# Pairing with a strand and covering a hydrophobic patch

A protein surface that combines a β-strand with neighbouring helices poses two chemical problems at once. A binder must line up its backbone for hydrogen bonding, and it must fit its side chains among hydrophobic and charged groups. Here that surface belongs to the transposase IS701-like DDE domain-containing protein from Neochlamydia sp. TUME1, and the partner is a 79-residue minibinder.

Target sequence: MAKSMGVKKVLVLDDTSIPEKGKFSVGVARQYCGASGKIANCQSIVTWHYCEKGKEHFPILGALFLPQSWTKSKKRMQVAKVPKARYKFLKKWQLALQLLDDILKKDFP

Starting design: PPNGSIEFTLEAEPGGDLRRILLKALRKALKKLKRKESDREVKVKGPGVSVTIRAHALNEENLEWLEHFVENLIKRLEQ

Structure prediction before any mutation:
Amino acid sequence: MAKSMGVKKVLVLDDTSIPEKGKFSVGVARQYCGASGKIANCQSIVTWHYCEKGKEHFPILGALFLPQSWTKSKKRMQVAKVPKARYKFLKKWQLALQLLDDILKKDFP
Amino acid sequence: PPNGSIEFTLEAEPGGDLRRILLKALRKALKKLKRKESDREVKVKGPGVSVTIRAHALNEENLEWLEHFVENLIKRLEQ
Repeated sequence: MAKSMGVKKVLVLDDTSIPEKGKFSVGVARQYCGASGKIANCQSIVTWHYCEKGKEHFPILGALFLPQSWTKSKKRMQVAKVPKARYKFLKKWQLALQLLDDILKKDFP
Repeated sequence: PPNGSIEFTLEAEPGGDLRRILLKALRKALKKLKRKESDREVKVKGPGVSVTIRAHALNEENLEWLEHFVENLIKRLEQ
């Protein structure tokens, strides 16, 4: 029988804004940028992280948030080779829950 | 400085009636989020569980998507 000492498991969800200067990065748009607290040209990534208490965090699974300025343009999506499964617009909270579903249902290390 | 707008942290000890304990903590966290007068940080603790929600910019958009996220997480756990 495994010893179940009080080692707490930690799940962390965050979004990360990556400021961008061009228009070629997938998902780039003028959108709310958490790092600057205002609308700026950036990408946004939603990520789940895992650690056990007292150990280093590591990412489990993440995804780019695709703003409507991207999902409304099939040409832009096709040129950037976005998978067809990502063509439907998802809000950040929907994306976060979808990622969680994937984590709970998949054989991740 | 952090380059994200929100952070949701769930700490939990495995075992026991974790589902019930977590639901109770999440419901308290949601109530605090909906008050609009919440600080940039919402913390709720239960037996072997801790839920922390931080927003680096407290605006209606960040609060709204956190509320939707927590609401729907609760619904998933109730099933």

All structures and outcomes here are computed predictions, plausible but untested by experiment.

Initially, the binder's first strand runs along target residues K8 to S17, while its second helix lies against target L13, W48, W93 and L97. Each mutant is made from, and compared with, the working design, meaning the best binder so far. Edits always refer to the binder.

## 1. Positions 5 and 76

Problem: Assess whether S5K with R76I damages predicted binding.

Solution: It does; binding suffers badly. Binder S5 hydrogen-bonds to target D15, and binder R76 forms a salt bridge with target D101. Isoleucine cannot keep that bridge, and lysine may be too long for serine's place. The mutant has no reliable bound structure, so either edit could be responsible.

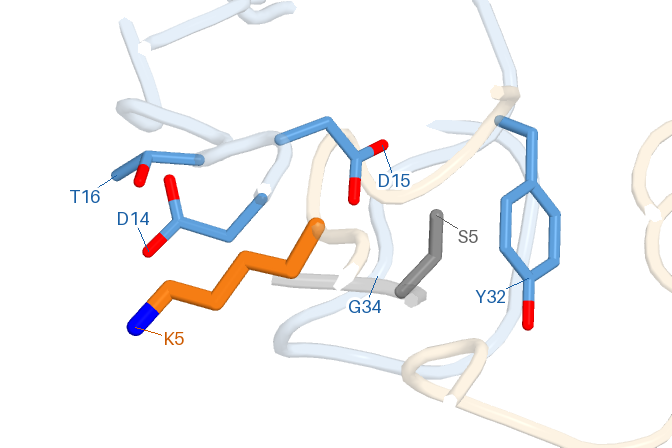
S5K laid onto the earlier pose near target D15 and Y32, with the old side chain gray, the new one orange and target residues blue. Only one of the repeated predictions is pictured each time, with dashes for its possible hydrogen bonds; only those that persist from model to model count as bonds in the text.

## 2. Positions 4 and 11

Problem: Does the G4I, E11D mutant hold on to the target more tightly?

Solution: Seemingly yes, the model predicts. Where glycine only grazed the target, binder I4 pairs its backbone with target D15. Binder D11 forms a salt bridge with target K8, replacing glutamate's bridge to target K53.

The strand also slides by two residues, so binder L10 pairs with target K9 instead of L11. Binder N3 gains hydrogen bonds to target D15 as binder S5 loses them. This new register may explain the gain, and both edits are carried forward.

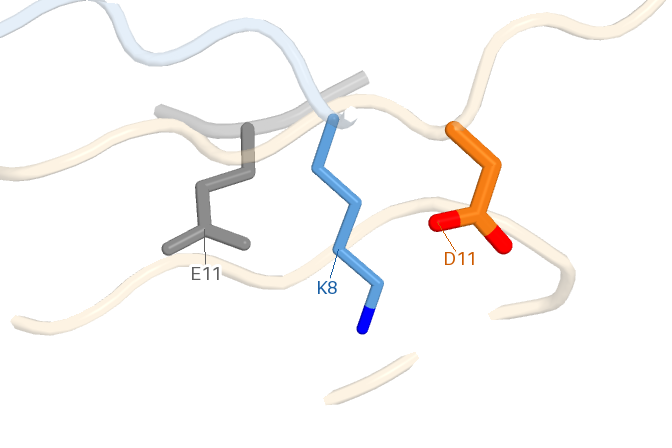
E11D beside target K8, with the old binder laid onto the new pose.

## 3. Positions 4 and 12

Problem: True or false: with I4H and A12H, the binder is predicted to bind less well than the working design.

Solution: True, it binds less well. Binder H4 adds hydrogen bonds to target D15, while binder H12 loses alanine's contact with target G6. Extra hydrogen bonds need not pay off, since polar groups must give up water to form them.

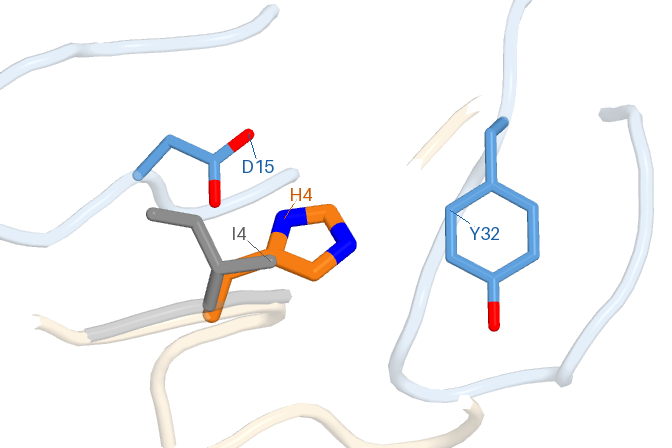
I4H near target D15 and Y32.

## 4. Positions 3, 6, 10 and 59

Problem: I need a binder at least as good as the working design. Does the N3H, I6W, L10Y, N59Q mutant clear that bar?

Solution: No, it is predicted to fall short. Binder N3 hydrogen-bonds to target D15, S17 and G34, whereas histidine merely rests against G34. Binder W6 and Y10 keep their backbone pairing, and Q59 reaches target Y32. The lost network is a plausible cause, though no edit is isolated.

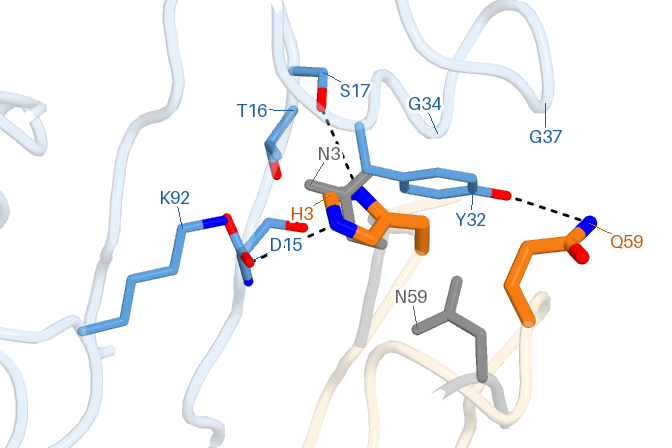
N3H and N59Q with target D15, S17, Y32 and G34.

## 5. Positions 4, 9, 13 and 38

Problem: Do I4A, T9V, E13R and S38L leave binding intact?

Solution: Yes, and predicted binding improves. Binder A4 keeps the backbone bond to target D15, which needs no large side chain. Binder V9, a good strand former, adds hydrophobic contact with target V10, and binder E61 gains a salt bridge to target K92. Binder R13 and L38 make no lasting contact. The credit cannot be divided, and all four edits are kept.

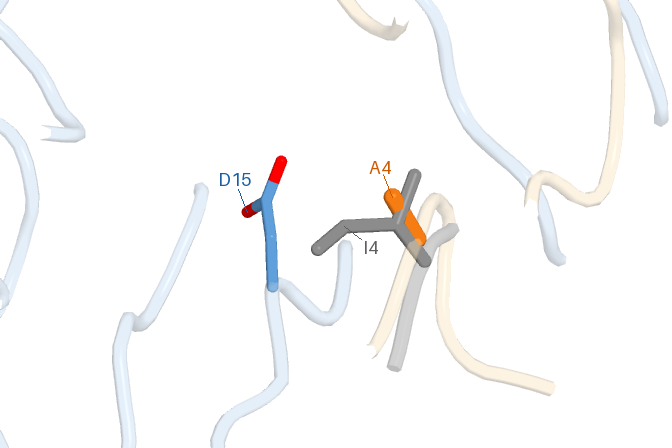
I4A beside target D15.

## 6. Positions 10 and 76

Problem: Assess whether L10D with R76H damages binding to the target.

Solution: It does; predicted binding suffers severely, and no dependable complex emerges. Histidine, shorter and mostly neutral, is a poor substitute for arginine opposite target D101. Aspartate is a weak strand former and may unsettle binder position 10's pairing with target K9.

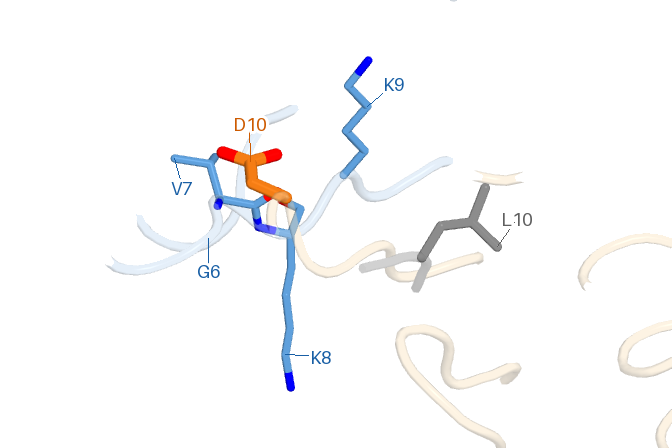
L10D laid onto the earlier pose near target K8 and K9.

## 7. Positions 7, 10, 61 and 69

Problem: Does the E7V, L10D, E61D, F69Y mutant grip the target more tightly?

Solution: Seemingly not; its modelled grip loosens greatly, leaving its placement uncertain. Binder F69 sits among target L13, W48, W93, A96 and L97, where burying tyrosine's hydroxyl could be costly. L10D is again a suspect, and the other edits may disturb binder E7's contacts with target V10 and V12 or binder E61's salt bridge.

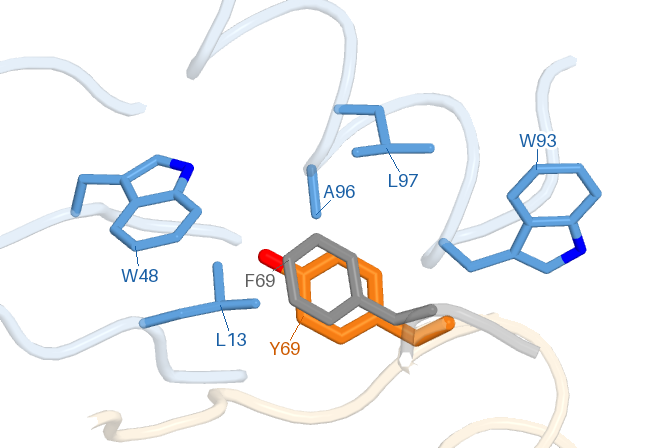
F69Y laid onto the earlier pose among target L13, W48, W93, A96 and L97.

## 8. Positions 9 and 10

Problem: True or false: with V9T and L10F, the binder no longer binds as well as the working design.

Solution: False; it is expected to bind about as well. Binder T9 gives up contact with target V10, while binder F10 preserves the backbone bond to target K9. Position 10 seems to contribute mainly through its backbone. Neither edit is kept.

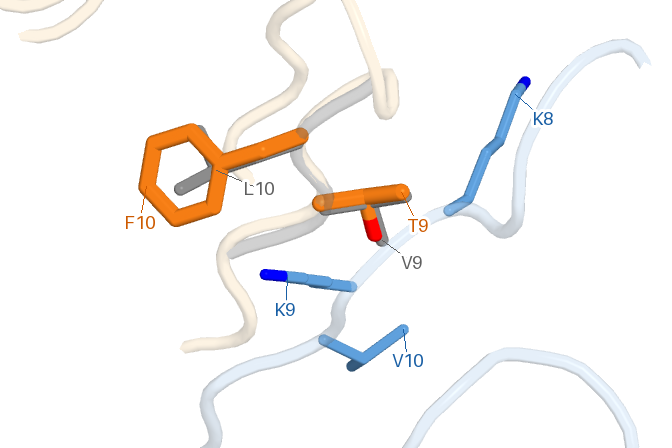
V9T and L10F alongside target K8, K9 and V10.

## 9. Positions 57 and 76

Problem: I need a binder that at least matches the working design. Does the A57F, R76D mutant qualify?

Solution: No, it falls far short in the prediction, with no trustworthy bound arrangement. Aspartate puts a negative charge where arginine paired with target D101, probably turning attraction into repulsion. Phenylalanine may also crowd target Y32, which binder A57 already touches.

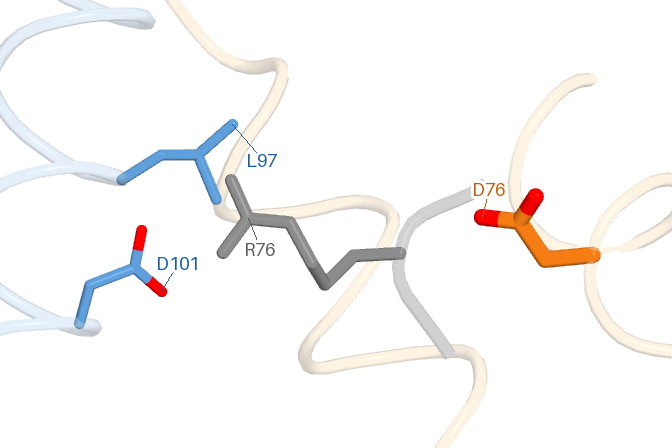
R76D laid onto the earlier pose near target L97 and D101.

## 10. Positions 58 and 68

Problem: Do L58A and H68A leave binding intact?

Solution: Yes, and they improve computed binding. Binder A58 meets target Y32, where leucine had no steady contact, and binder A68 still touches target W93. Binder I6 and W65 regain contact with target L13 and W93 respectively, although binder E61 loses its salt bridge. Smaller side chains may let the surfaces settle together, and alanine suits the helix at position 68. Both edits join the working design.

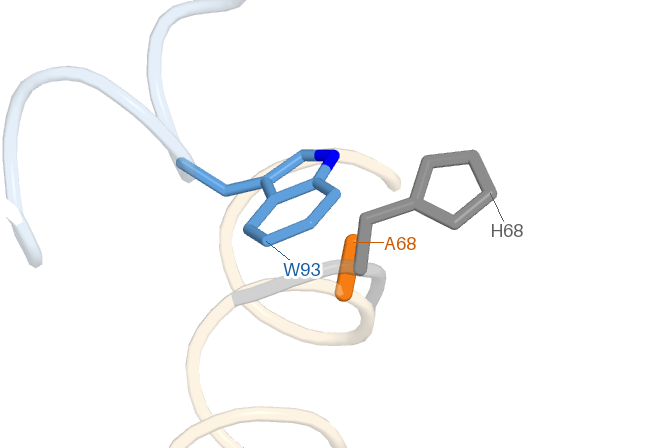
H68A beside target W93.

## 11. Positions 3 and 69

Problem: Assess whether N3K with F69Y harms predicted binding.

Solution: It does, greatly, and the model cannot place the binder with confidence. Lysine is unlikely to reproduce binder N3's compact network of hydrogen bonds, and tyrosine again brings a hydroxyl to the target's hydrophobic patch. Either could account for the loss.

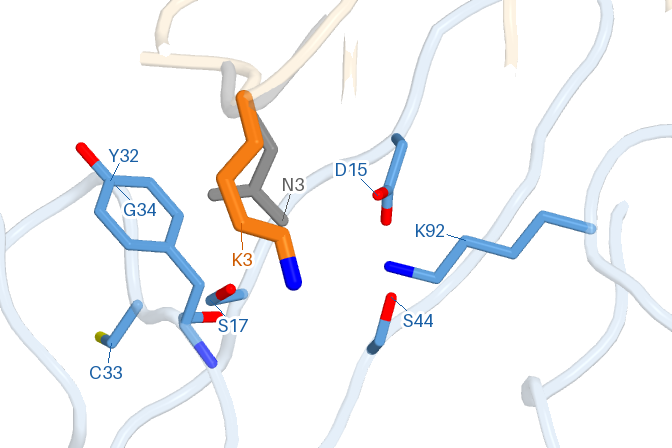
N3K laid onto the earlier pose near target D15, S17, Y32 and G34.

## 12. Positions 4, 9, 58 and 62

Problem: Does the A4F, V9I, A58K, N62D mutant hold the target more firmly?

Solution: Seemingly not; its predicted hold is much weaker. Binder D62 brings a negative charge close to target D15, and binder K58 loses alanine's contact with target Y32. Binder F4 adds contact with target L13, and binder I9 still touches target V10, so the repulsion and the lost packing are the likelier causes.

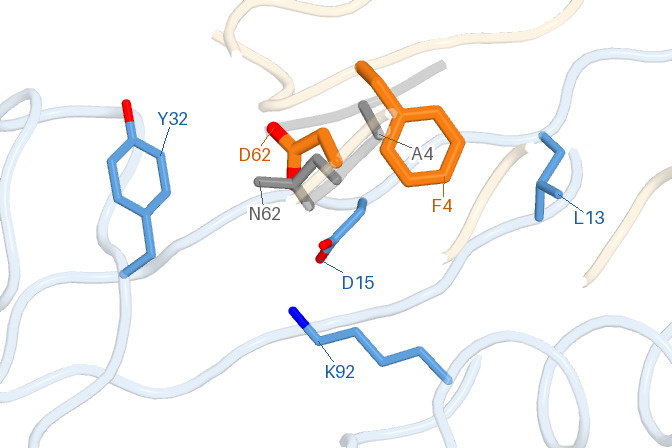
A4F and N62D with target L13, D15, Y32 and K92.

## 13. Positions 2 and 65

Problem: True or false: with P2T and W65R, the binder no longer binds as well as the working design.

Solution: True, it is predicted to bind far less well. Binder position 2 only skims the target either way. Binder W65, however, spreads across target L13, D15, K92 and W93. Arginine keeps only the contact with K92, placing like charges together, which probably explains much of the decline.

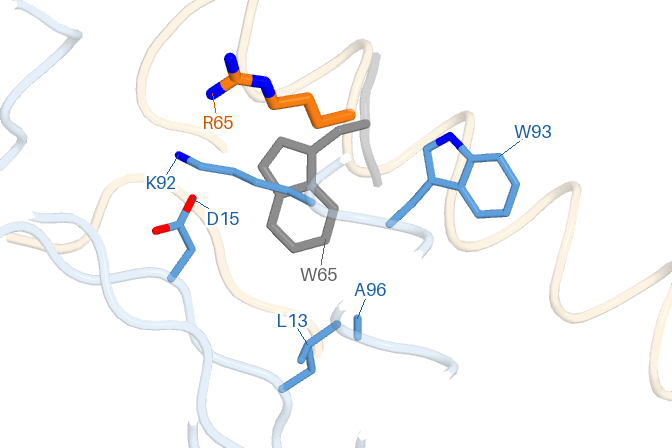
W65R among target L13, D15, K92 and W93.

## 14. Positions 4, 11, 12 and 69

Problem: I need a binder no weaker than the working design. Does the A4M, D11N, A12R, F69I mutant clear that bar?

Solution: No, its computed binding falls far short. Binder I69 retains target L13, W93 and L97 but loses W48 and A96, suggesting that a branched side chain cannot fill the ring's space. Binder M4 and N11 add contact with target D15 and K8 respectively, while binder R12 stays peripheral. F69I is the leading suspect, though not isolated.

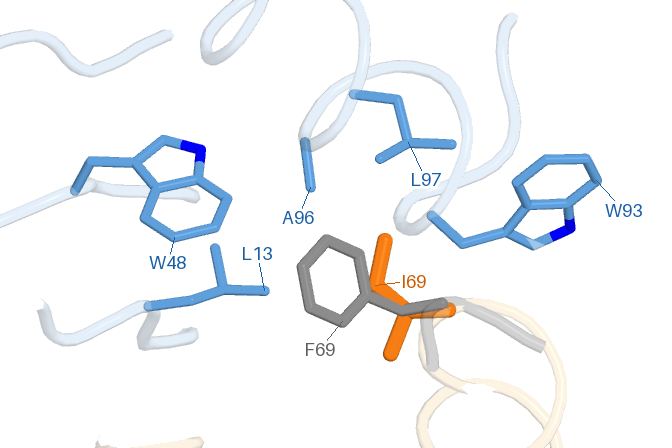
F69I among target L13, W48, W93, A96 and L97.

## 15. Positions 2 and 8

Problem: Do P2S and F8M leave binding intact?

Solution: Yes, predicted binding is essentially untouched. Flexible, hydrophobic methionine keeps phenylalanine's backbone bond to target L11 and its packing against target L11 and W48. Binder S2 adds a hydrogen bond to target D14, with no evident net gain. The working design stays unchanged.

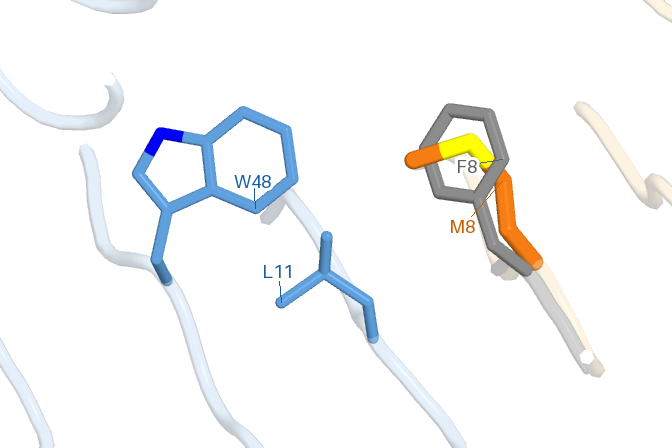
F8M beside target L11 and W48.

## 16. Positions 3 and 8

Problem: Assess whether N3Q with F8W damages binding to the target.

Solution: It doesn't; modelled binding is stable. Binder Q3 retains an amide and hydrogen-bonds to target D15 and G34, though no longer to S17. Binder W8 covers target L11 and W48 as phenylalanine does. Neither edit is carried forward.

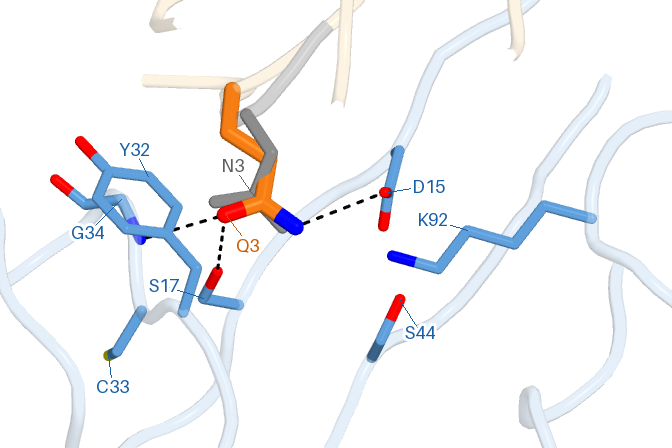
N3Q near target D15, S17, Y32 and G34.

## What this target wants from a binder

The best design overall is mutant 10, which differs from the start by G4A, T9V, E11D, E13R, S38L, L58A and H68A. It is predicted to bind far better than the starting design, with a confidently modelled interface.

Final design: PPNASIEFVLDARPGGDLRRILLKALRKALKKLKRKELDREVKVKGPGVSVTIRAHAANEENLEWLEAFVENLIKRLEQ

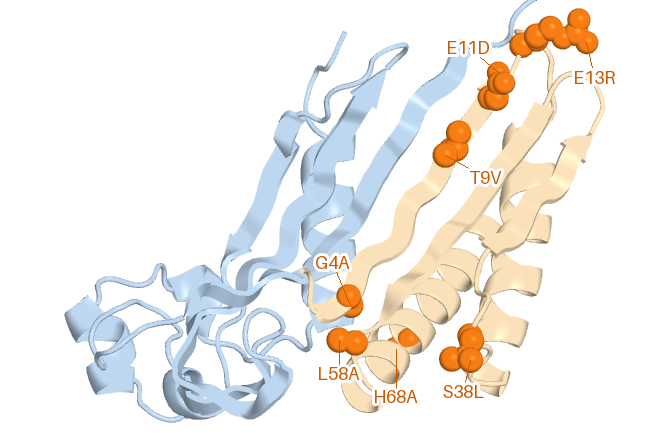
The whole final complex, with the target pale blue, the binder pale orange and side chains that differ from the start as orange spheres.

The predictions favor a binder strand whose positions 4, 6, 8 and 10 pair with the backbone of target D15, L13, L11 and K9. Alanine suffices at position 4, position 8 accepts phenylalanine, methionine or tryptophan, and position 10 accepts leucine or phenylalanine. At binder position 3, they favor an amide that can bond to target D15 and G34.

On the binder's helix, they favor W65 and F69 over the hydrophobic patch and R76 opposite target D101, with alanine at binder positions 68 and 58 against target W93 and Y32.

They disfavor like charges near target D15, K92 or D101, aspartate at binder position 10, and tyrosine or isoleucine at binder position 69. Because every mutant combines edits, each of these single-position preferences remains an inference.